Client: A tyrosine on one of the target's helices sits in the middle of the site, with more tyrosines and several prolines around it. The target is a Dabb family protein from Candidatus Faecousia sp.

Target sequence: MLRHIVCWKLKGTAEEQERVVCRFREMMDDLQKILPEILSCSIGVNLHEGEEAFDLCVDETFADQPTLEYYLYYPDHVAIRDYMSASSYDKMVFDFLY

Starting minibinder: MSLEELIEELIRLLEEGKDDDESYRRIIRAFREIFDLIEYLEEEGENSESFEEEKKIFYYAAGVFAQRLRKLGNPEKEREFREIFSR

Computed backbone of the complex, before any changes:
């Protein structure tokens, strides 16, 4: 099993960030309906505060590296990635086998 | 043939745009061949960075083709195709 974790620091005001979170949830919900390769998906807004805190996190599970790569380059996911890139100023990615 | 040449041939097949069973079989065979080569290269310890661009093109093309099958309303072909990537 492969776990794919991505976190962002979001641009803008609190109101603008809330809209990004809502939009991201909508796009990920739609994607999950068409990609069974996404075995699980949890989206969270960070409760921790401070300079080191990221704002938004997605935590996903895939069967293996090829299924993750199929997901990563799937056109609808590329659109989500582009939206999040435009909406954020920092990103971290953490993938591991378990 | 090289991975790059195989991907170029795959793209030519996809651009022909035929939706019949023969075209489907040619396309899925091409995808299978490329996927098997990628897996072989990774198992042999090849630096994946040396063919990263080819992998991006390959997987993007796979997603596009899956969407085409979905629009044609053939869930059995779509499922069969996607199983290439589920080892």
């Amino acid at each position: 099993m492969l776990r794919h974790i991505v976190c962002w620091k979001l641009k803008g005001t609190a109101e603008e960030q809330e809209r990004v979170v809502c939009r991201f949830r909508e796009m990920m919900d739609d994607l999950q309906k068409i990609l069974p390769e996404i075995l699980s998906c949890s989206i969270g807004v960070n409760l921790h505060e401070g300079e080191e805190a990221f704002d938004l996190c997605v935590d996903e599970t895939f069967a293996d590296q090829p299924t993750l790569e199929y997901y990563l380059y799937y056109p609808d996911h590329v659109a989500i990635r582009d939206y999040m890139s435009a909406s954020s100023y920092d990103k971290m990615v953490f993938d591991f086998l378990y | 043939m090289s991975l790059e040449e195989l991907i170029e041939e795959l793209i030519r097949l996809l651009e022909e745009g035929k939706d019949d069973d023969e075209s489907y079989r040619r396309i899925i065979r091409a995808f299978r061949e490329i996927f098997d080569l990628i897996e072989y290269l990774e198992e042999e310890g090849e630096n994946s960075e040396s063919f990263e661009e080819e992998k991006k093109i390959f997987y993007y093309a796979a997603g596009v083709f899956a969407q085409r099958l979905r629009k044609l309303g053939n869930p059995e072909k779509e499922r069969e195709f996607r199983e290439i990537f589920s080892r």

How do they meet?

Consultant: The structures and binding effects here all come from a prediction model, so they are informed guesses and not measurements. That tyrosine is the target's Tyr70, on a mostly helical face bordered by the acidic Glu37, Glu69 and Asp76. The binder meets it mainly with its third and fourth helices. Each variant is compared with the baseline, the best design so far.

Client: What does Ser86Asp do?

Consultant: Predicted binding is reduced. The binder's loop residue Ser86 grazes the target's Thr67, while aspartate finds no steady partner, and the binder's Arg70 loses its contact with the target's Ile34. Extra negative charge may be unwelcome near this acidic face.

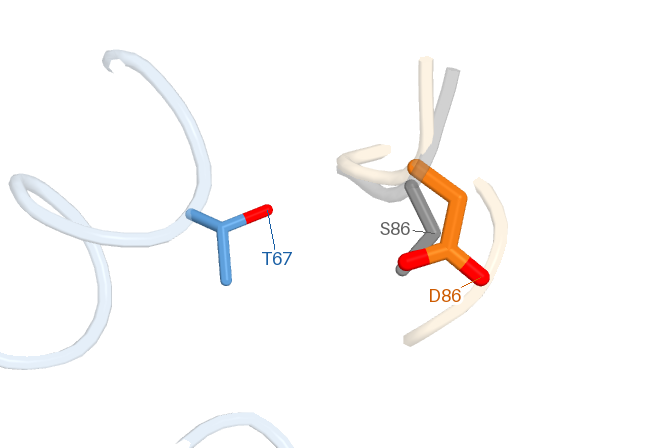
Ser86Asp beside the target's Thr67, with the old side chain gray, the new one orange and target residues blue. The close-ups each come from a single predicted structure, whose polar contacts are dashed; a bond that most other predictions lack is treated as absent in the text.

Client: And Gln67Arg, in the third helix?

Consultant: It is strongly disfavored by the calculation. The binder's Gln67 lies against the target's Tyr74 and Pro75 and hydrogen bonds to its Asp76. Arginine might seem a natural partner for aspartate, but the model can no longer place the binder reliably. Perhaps the longer side chain does not fit.

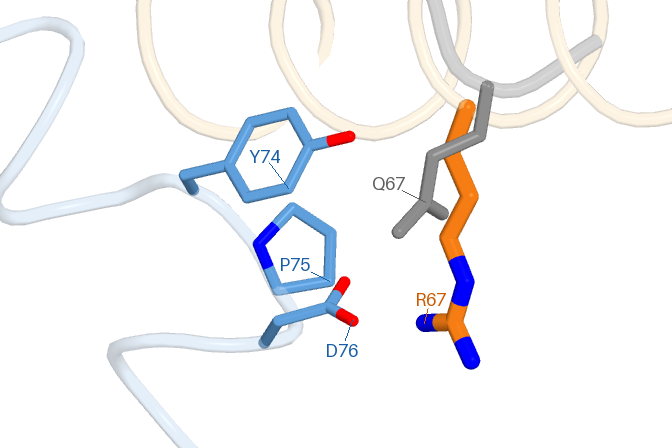
Gln67Arg with the target's Tyr74, Pro75 and Asp76.

Client: What about Gln67Glu?

Consultant: This is a far poorer predicted binder, again without a dependable pose. Glutamate keeps glutamine's shape but cannot donate a hydrogen bond, and would bring negative charge up to the target's Asp76. Together, these variants suggest that the position needs both glutamine's size and its neutral amide.

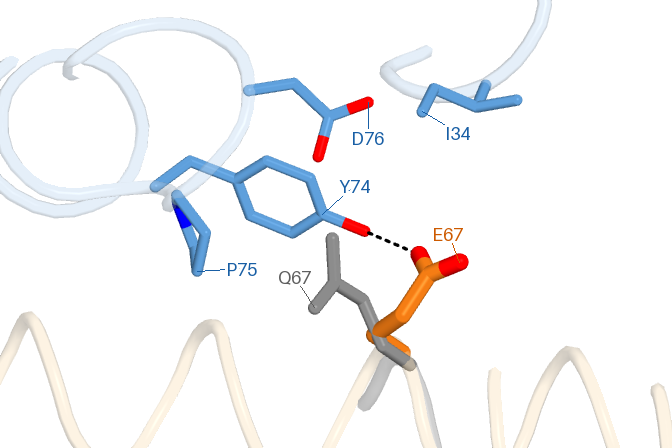
Gln67Glu with the target's Ile34, Tyr74, Pro75 and Asp76.

Client: How does Tyr60His fare?

Consultant: Predicted binding is essentially unchanged. The binder's Tyr60 rests on the target's Pro75 and Val78, whereas histidine hydrogen bonds to the backbone of its Tyr73. One interaction seems to offset the other, and the starting design remains the baseline.

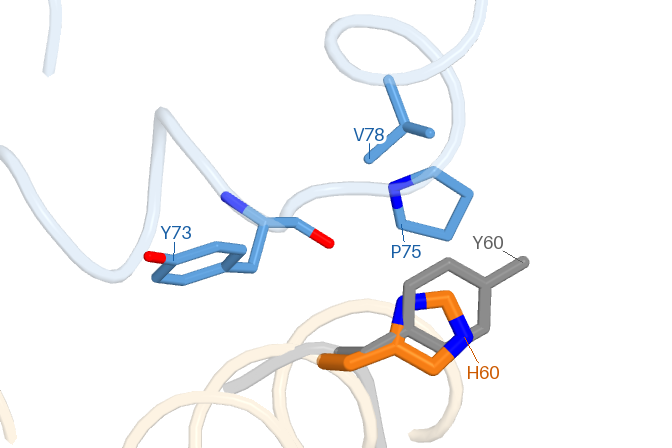
Tyr60His with the target's Tyr73, Pro75 and Val78.

Client: What happens with Ala66Gly?

Consultant: Predicted binding is improved, and this becomes the baseline. Alanine brushes the target's Tyr70, while glycine lightly touches both Tyr70 and Tyr74. Elsewhere, the binder's Glu42 is no longer close to the like charge of the target's Glu69, though the binder also loses the Lys55 salt bridge to that residue and the Glu52 hydrogen bond to the target's Tyr73. Glycine usually costs helix stability, but removing the methyl may let this helix settle better against the rings.

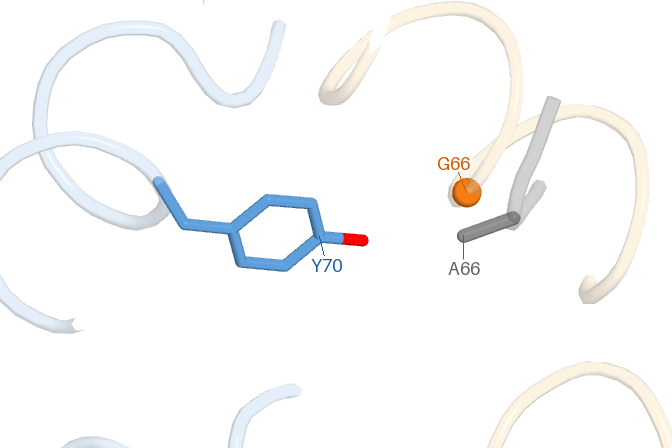
Ala66Gly next to the target's Tyr70.

Client: What about Phe81Val/Phe85Tyr, in the fourth helix?

Consultant: The pair is predicted to destabilize the complex considerably. Valine loses Phe81's light touch on the target's Tyr70. The new Tyr85 keeps the contact with that ring, adds the target's Pro66 and Thr67, and hydrogen bonds to its Glu37; the binder's Tyr59 also reaches Pro66. Added contacts evidently do not guarantee a better prediction. Valine could weaken the binder's own packing, or the hydroxyl could be awkward to bury, but neither edit is isolated.

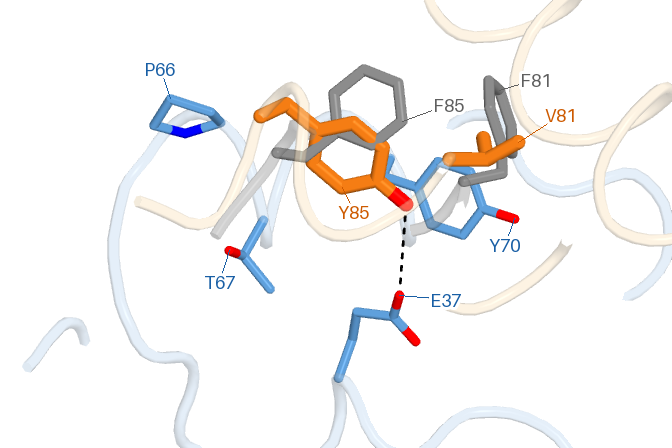
Phe81Val/Phe85Tyr with the target's Glu37, Pro66, Thr67 and Tyr70.

Client: And Glu78Ile?

Consultant: It is expected to hurt badly. Neither side chain has a steady target contact, but the binder's Arg82 comes away from the target's Tyr70. Glu78 may help position that arginine, one helical turn away, though the contacts do not fully explain so large an effect.

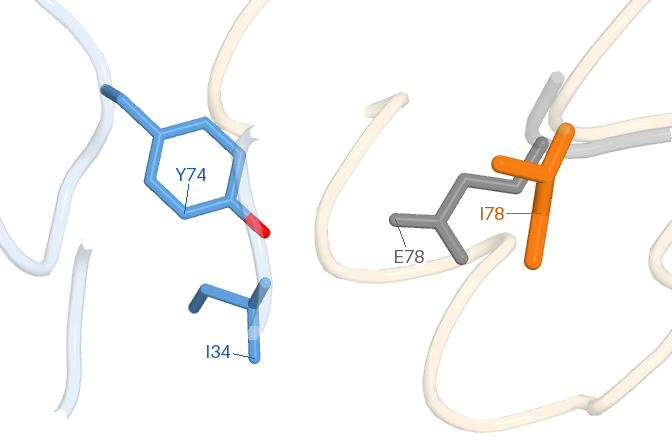
Glu78Ile with the target's Ile34 and Tyr74.

Client: What does Arg87Lys do at the binder's C terminus?

Consultant: The calculation has no real preference. Both residues only skim the target's Asp64, and the positive charge is preserved. The baseline keeps arginine.

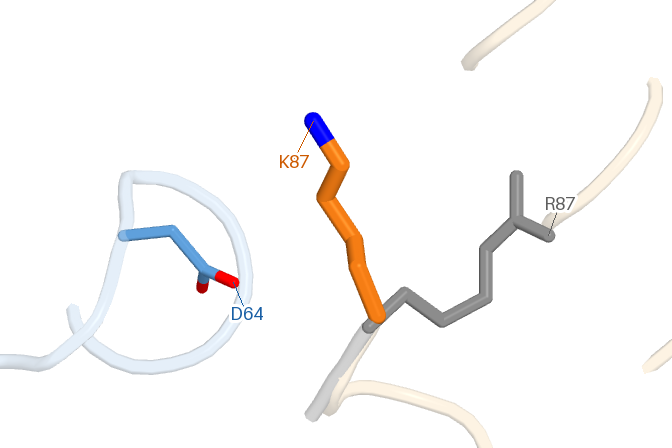
Arg87Lys near the target's Asp64.

Client: How about Tyr59Gly/Glu78Ala?

Consultant: Predicted binding is sharply reduced, and the binder's placement becomes uncertain. Its Tyr59 lies across the target's Glu69 and Tyr73, so glycine removes a broad surface and makes the helix more flexible. That is a plausible cause, but the binder's Glu78, despite having no steady target contact, is already sensitive to replacement and may share the blame.

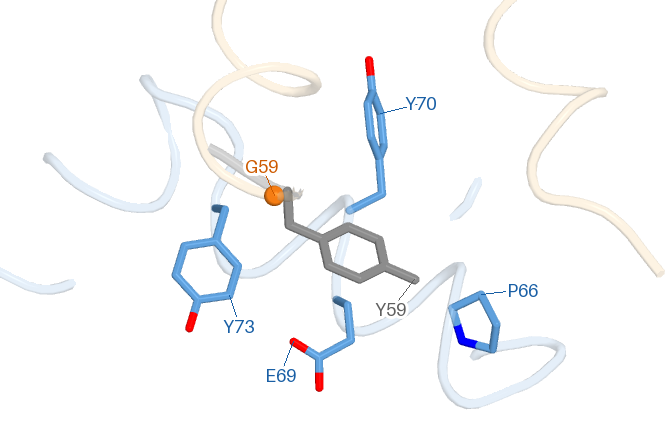
Tyr59Gly, laid onto the earlier design's pose, with the target's Pro66, Glu69, Tyr70 and Tyr73.

Client: And Arg70Lys?

Consultant: That makes a much poorer predicted binder. Both side chains lean on the target's Ile34 and both are positive, so the contacts do not account for it. Arginine's longer reach or flat guanidinium group may matter here.

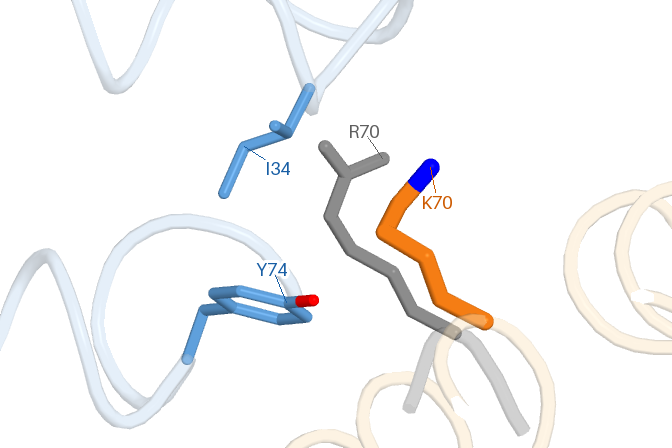
Arg70Lys with the target's Ile34 and Tyr74.

Client: What comes of Glu39Phe/Lys56Ile?

Consultant: Predicted binding stays about level, and the pair is not kept. Phenylalanine loses Glu39's faint contact with the target's Pro66, while isoleucine sits against the target's Tyr73 as Lys56 does. Lysine probably contributes there through its hydrocarbon stem, which isoleucine can imitate.

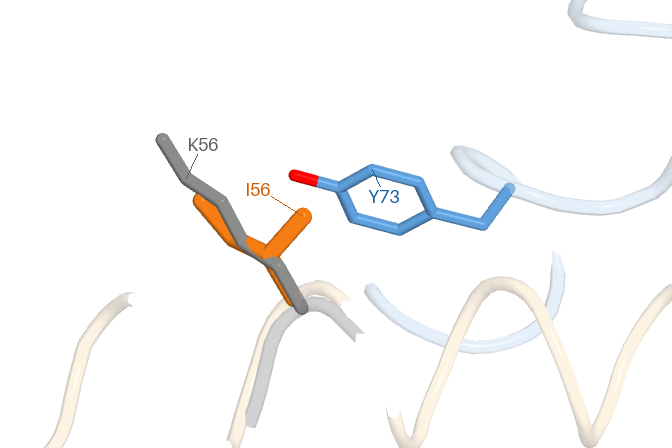
Lys56Ile against the target's Tyr73.

Client: What about Tyr60Phe?

Consultant: It is expected neither to help nor to hurt. In the current baseline, the binder's Tyr60 only grazes the target's Tyr73, and phenylalanine does the same. The hydroxyl appears to contribute little.

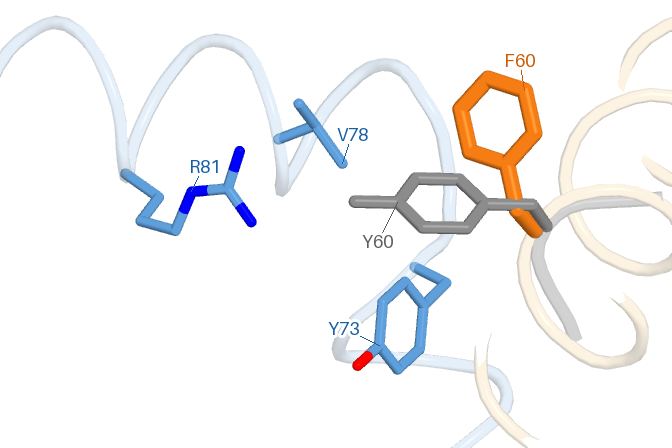
Tyr60Phe with the target's Tyr73, Val78 and Arg81.

Client: And Arg82Leu?

Consultant: The calculation disfavors it. The binder's Arg82 presses against the target's Pro36 and Tyr70 and forms a salt bridge with its Glu37. Leucine touches Tyr70 and Glu37, but gives up the proline and the charge pairing. A nonpolar group beside that carboxylate is probably a poor exchange.

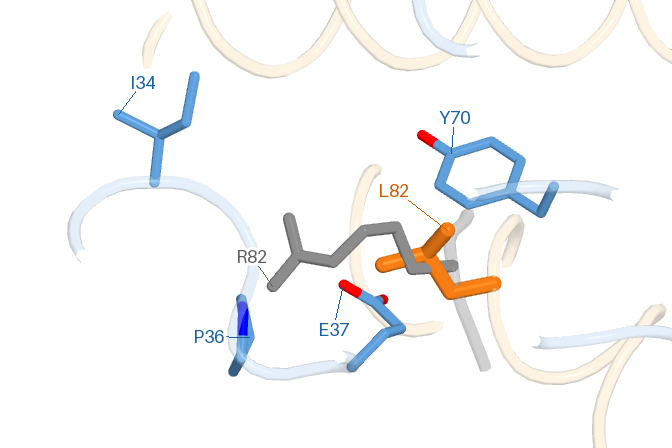
Arg82Leu with the target's Ile34, Pro36, Glu37 and Tyr70.

Client: How does Tyr60Gln fare?

Consultant: It is predicted to stabilize the complex and becomes the baseline, keeping Gly66. Glutamine lies properly against the target's Tyr73, where tyrosine makes only glancing contact. Since histidine and phenylalanine bring no gain, a slimmer, flexible side chain may fit here more easily than a ring.

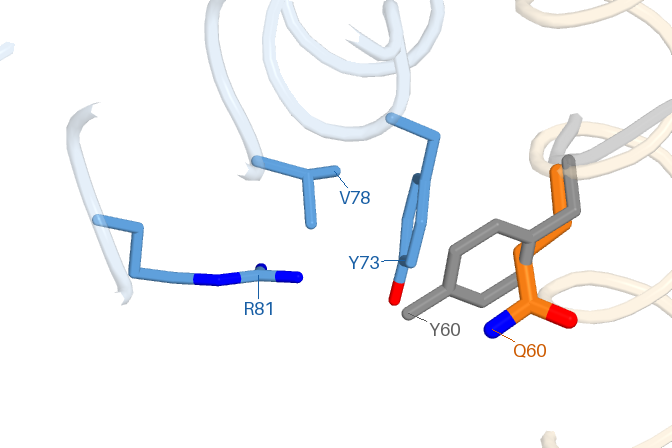
Tyr60Gln with the target's Tyr73, Val78 and Arg81.

Client: What happens with Glu39Asp/Gly63Asp?

Consultant: The pair is heavily disfavored by the calculation, which finds no trustworthy arrangement for the complex. The binder's Gly63 sits just off the target's Tyr70, Tyr73, Tyr74 and Pro75, where aspartate would push bulk and charge among the rings. Glu39 merely brushes the target's Pro66, so I suspect position 63, although the edits are not separated.

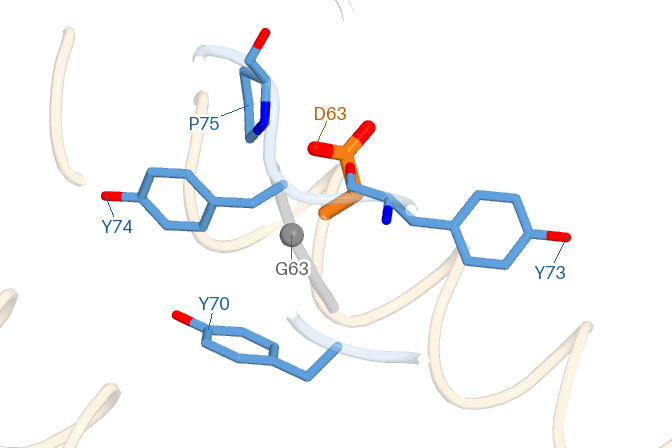
Gly63Asp with the target's Tyr70, Tyr73, Tyr74 and Pro75.

Client: And Phe81Leu?

Consultant: Predicted binding hardly changes. The binder's Phe81 now rests on the target's Tyr70; leucine touches it more lightly, while the binder's Arg82 gains packing against the target's Glu37. A sizeable hydrophobic side chain seems sufficient, but the baseline keeps phenylalanine.

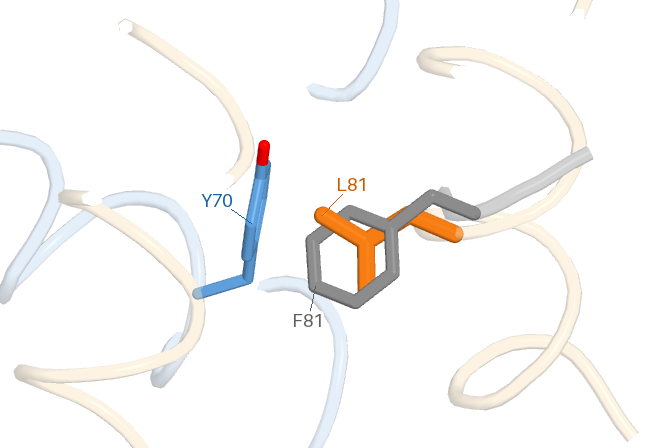
Phe81Leu beside the target's Tyr70.

Client: What about Lys77Arg?

Consultant: It is neither a better nor a poorer predicted binder, and is not kept. The binder's Arg82 again gains packing against the target's Glu37, but position 77 retains its charge and has no steady target contact either way.

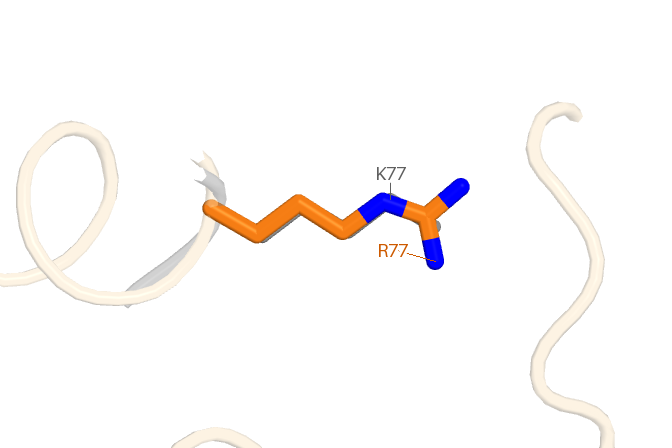
Lys77Arg, with no target residue close enough to be drawn.

Client: What does Tyr59His/Ala62Tyr do?

Consultant: It is expected to hurt a great deal. Histidine keeps the target's Tyr73 but loses its Glu69, while the new Tyr62 touches Tyr73 as well as Tyr70, alanine's partner. The pose shifts: the binder's Phe35 leaves the target's Pro66, and its Lys56 and Gln60 leave Tyr73. The binder's Phe85 reaches Glu69, and its Arg70 gains a salt bridge to the target's Glu37, but its Glu78 also approaches that acid. The bulky ring at 62 may pry the surfaces out of register, though the histidine could contribute.

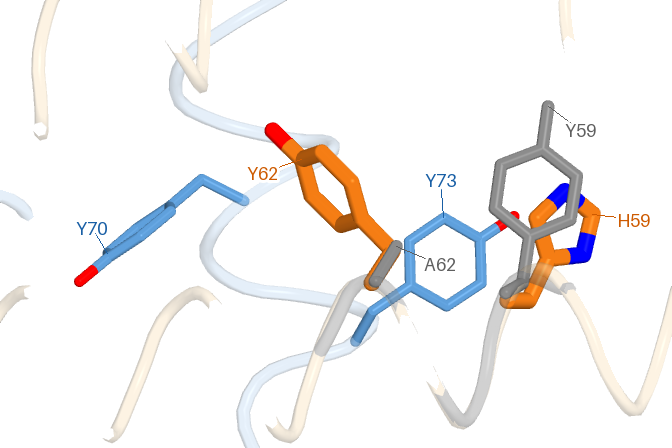
Tyr59His/Ala62Tyr with the target's Tyr70 and Tyr73, the old binder laid onto the new pose.

Client: And Asn74Leu/Arg79Glu?

Consultant: This is a better predicted binder and becomes the baseline. Neither the binder's loop position 74 nor its helical position 79 contacts the target steadily, before or after. The contacts offer no explanation; the effect may lie within the binder's own fold, and neither edit can be credited alone.

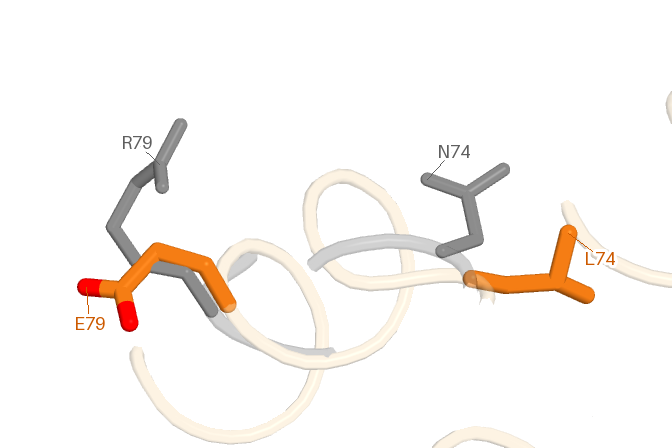
Asn74Leu/Arg79Glu, with no target residue close enough to be drawn.

Client: Which design comes out best overall?

Consultant: The one carrying Tyr60Gln/Ala66Gly/Asn74Leu/Arg79Glu. Its predicted binding is far better than the starting design's, and its interface is modelled with confidence.

Final sequence: MSLEELIEELIRLLEEGKDDDESYRRIIRAFREIFDLIEYLEEEGENSESFEEEKKIFYQAAGVFGQRLRKLGLPEKEEEFREIFSR

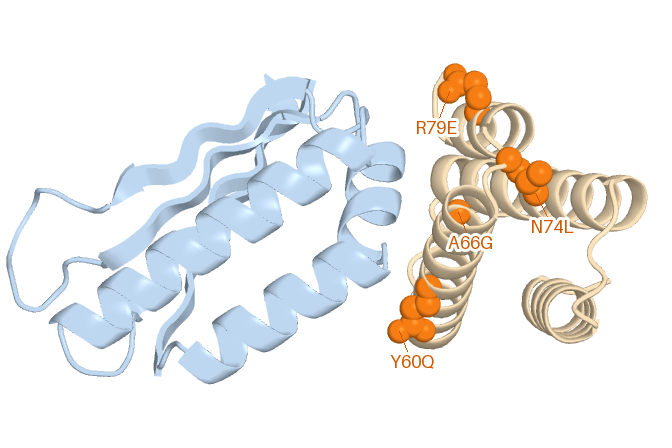
The final complex, with the target pale blue, the binder pale orange and side chains that differ from the start as orange spheres.

Client: So what does this target want from a binder?

Consultant: The predictions favor a close fit around its tyrosines. Facing them, the binder does best with small residues: Ala62, Gly63 and Gly66, although only position 66 is tested alone. Larger side chains surround these. The binder's Phe81 and Phe85 cover the target's Tyr70, with leucine tolerated at 81, and its Phe35 and Phe85 cover the target's Pro66. The target's Tyr73 takes the binder's Tyr59, a hydrocarbon stretch at 56 and a flexible glutamine at 60.

Along the edges, the calculation favors specific partners: the binder's Gln67 for the target's Asp76, its Arg82 for Glu37, and its Arg70 for Ile34. It also favors keeping the binder's Glu78, and Leu74 with Glu79, despite their lack of steady target contacts.

The predictions argue against either charge at binder position 67, lysine at 70, leucine at 82 and aspartate at 86. On the less certain evidence of paired edits, they also discourage shrinking Tyr59, combining Val81 with Tyr85, or crowding the target's rings with bulk at 62 or 63.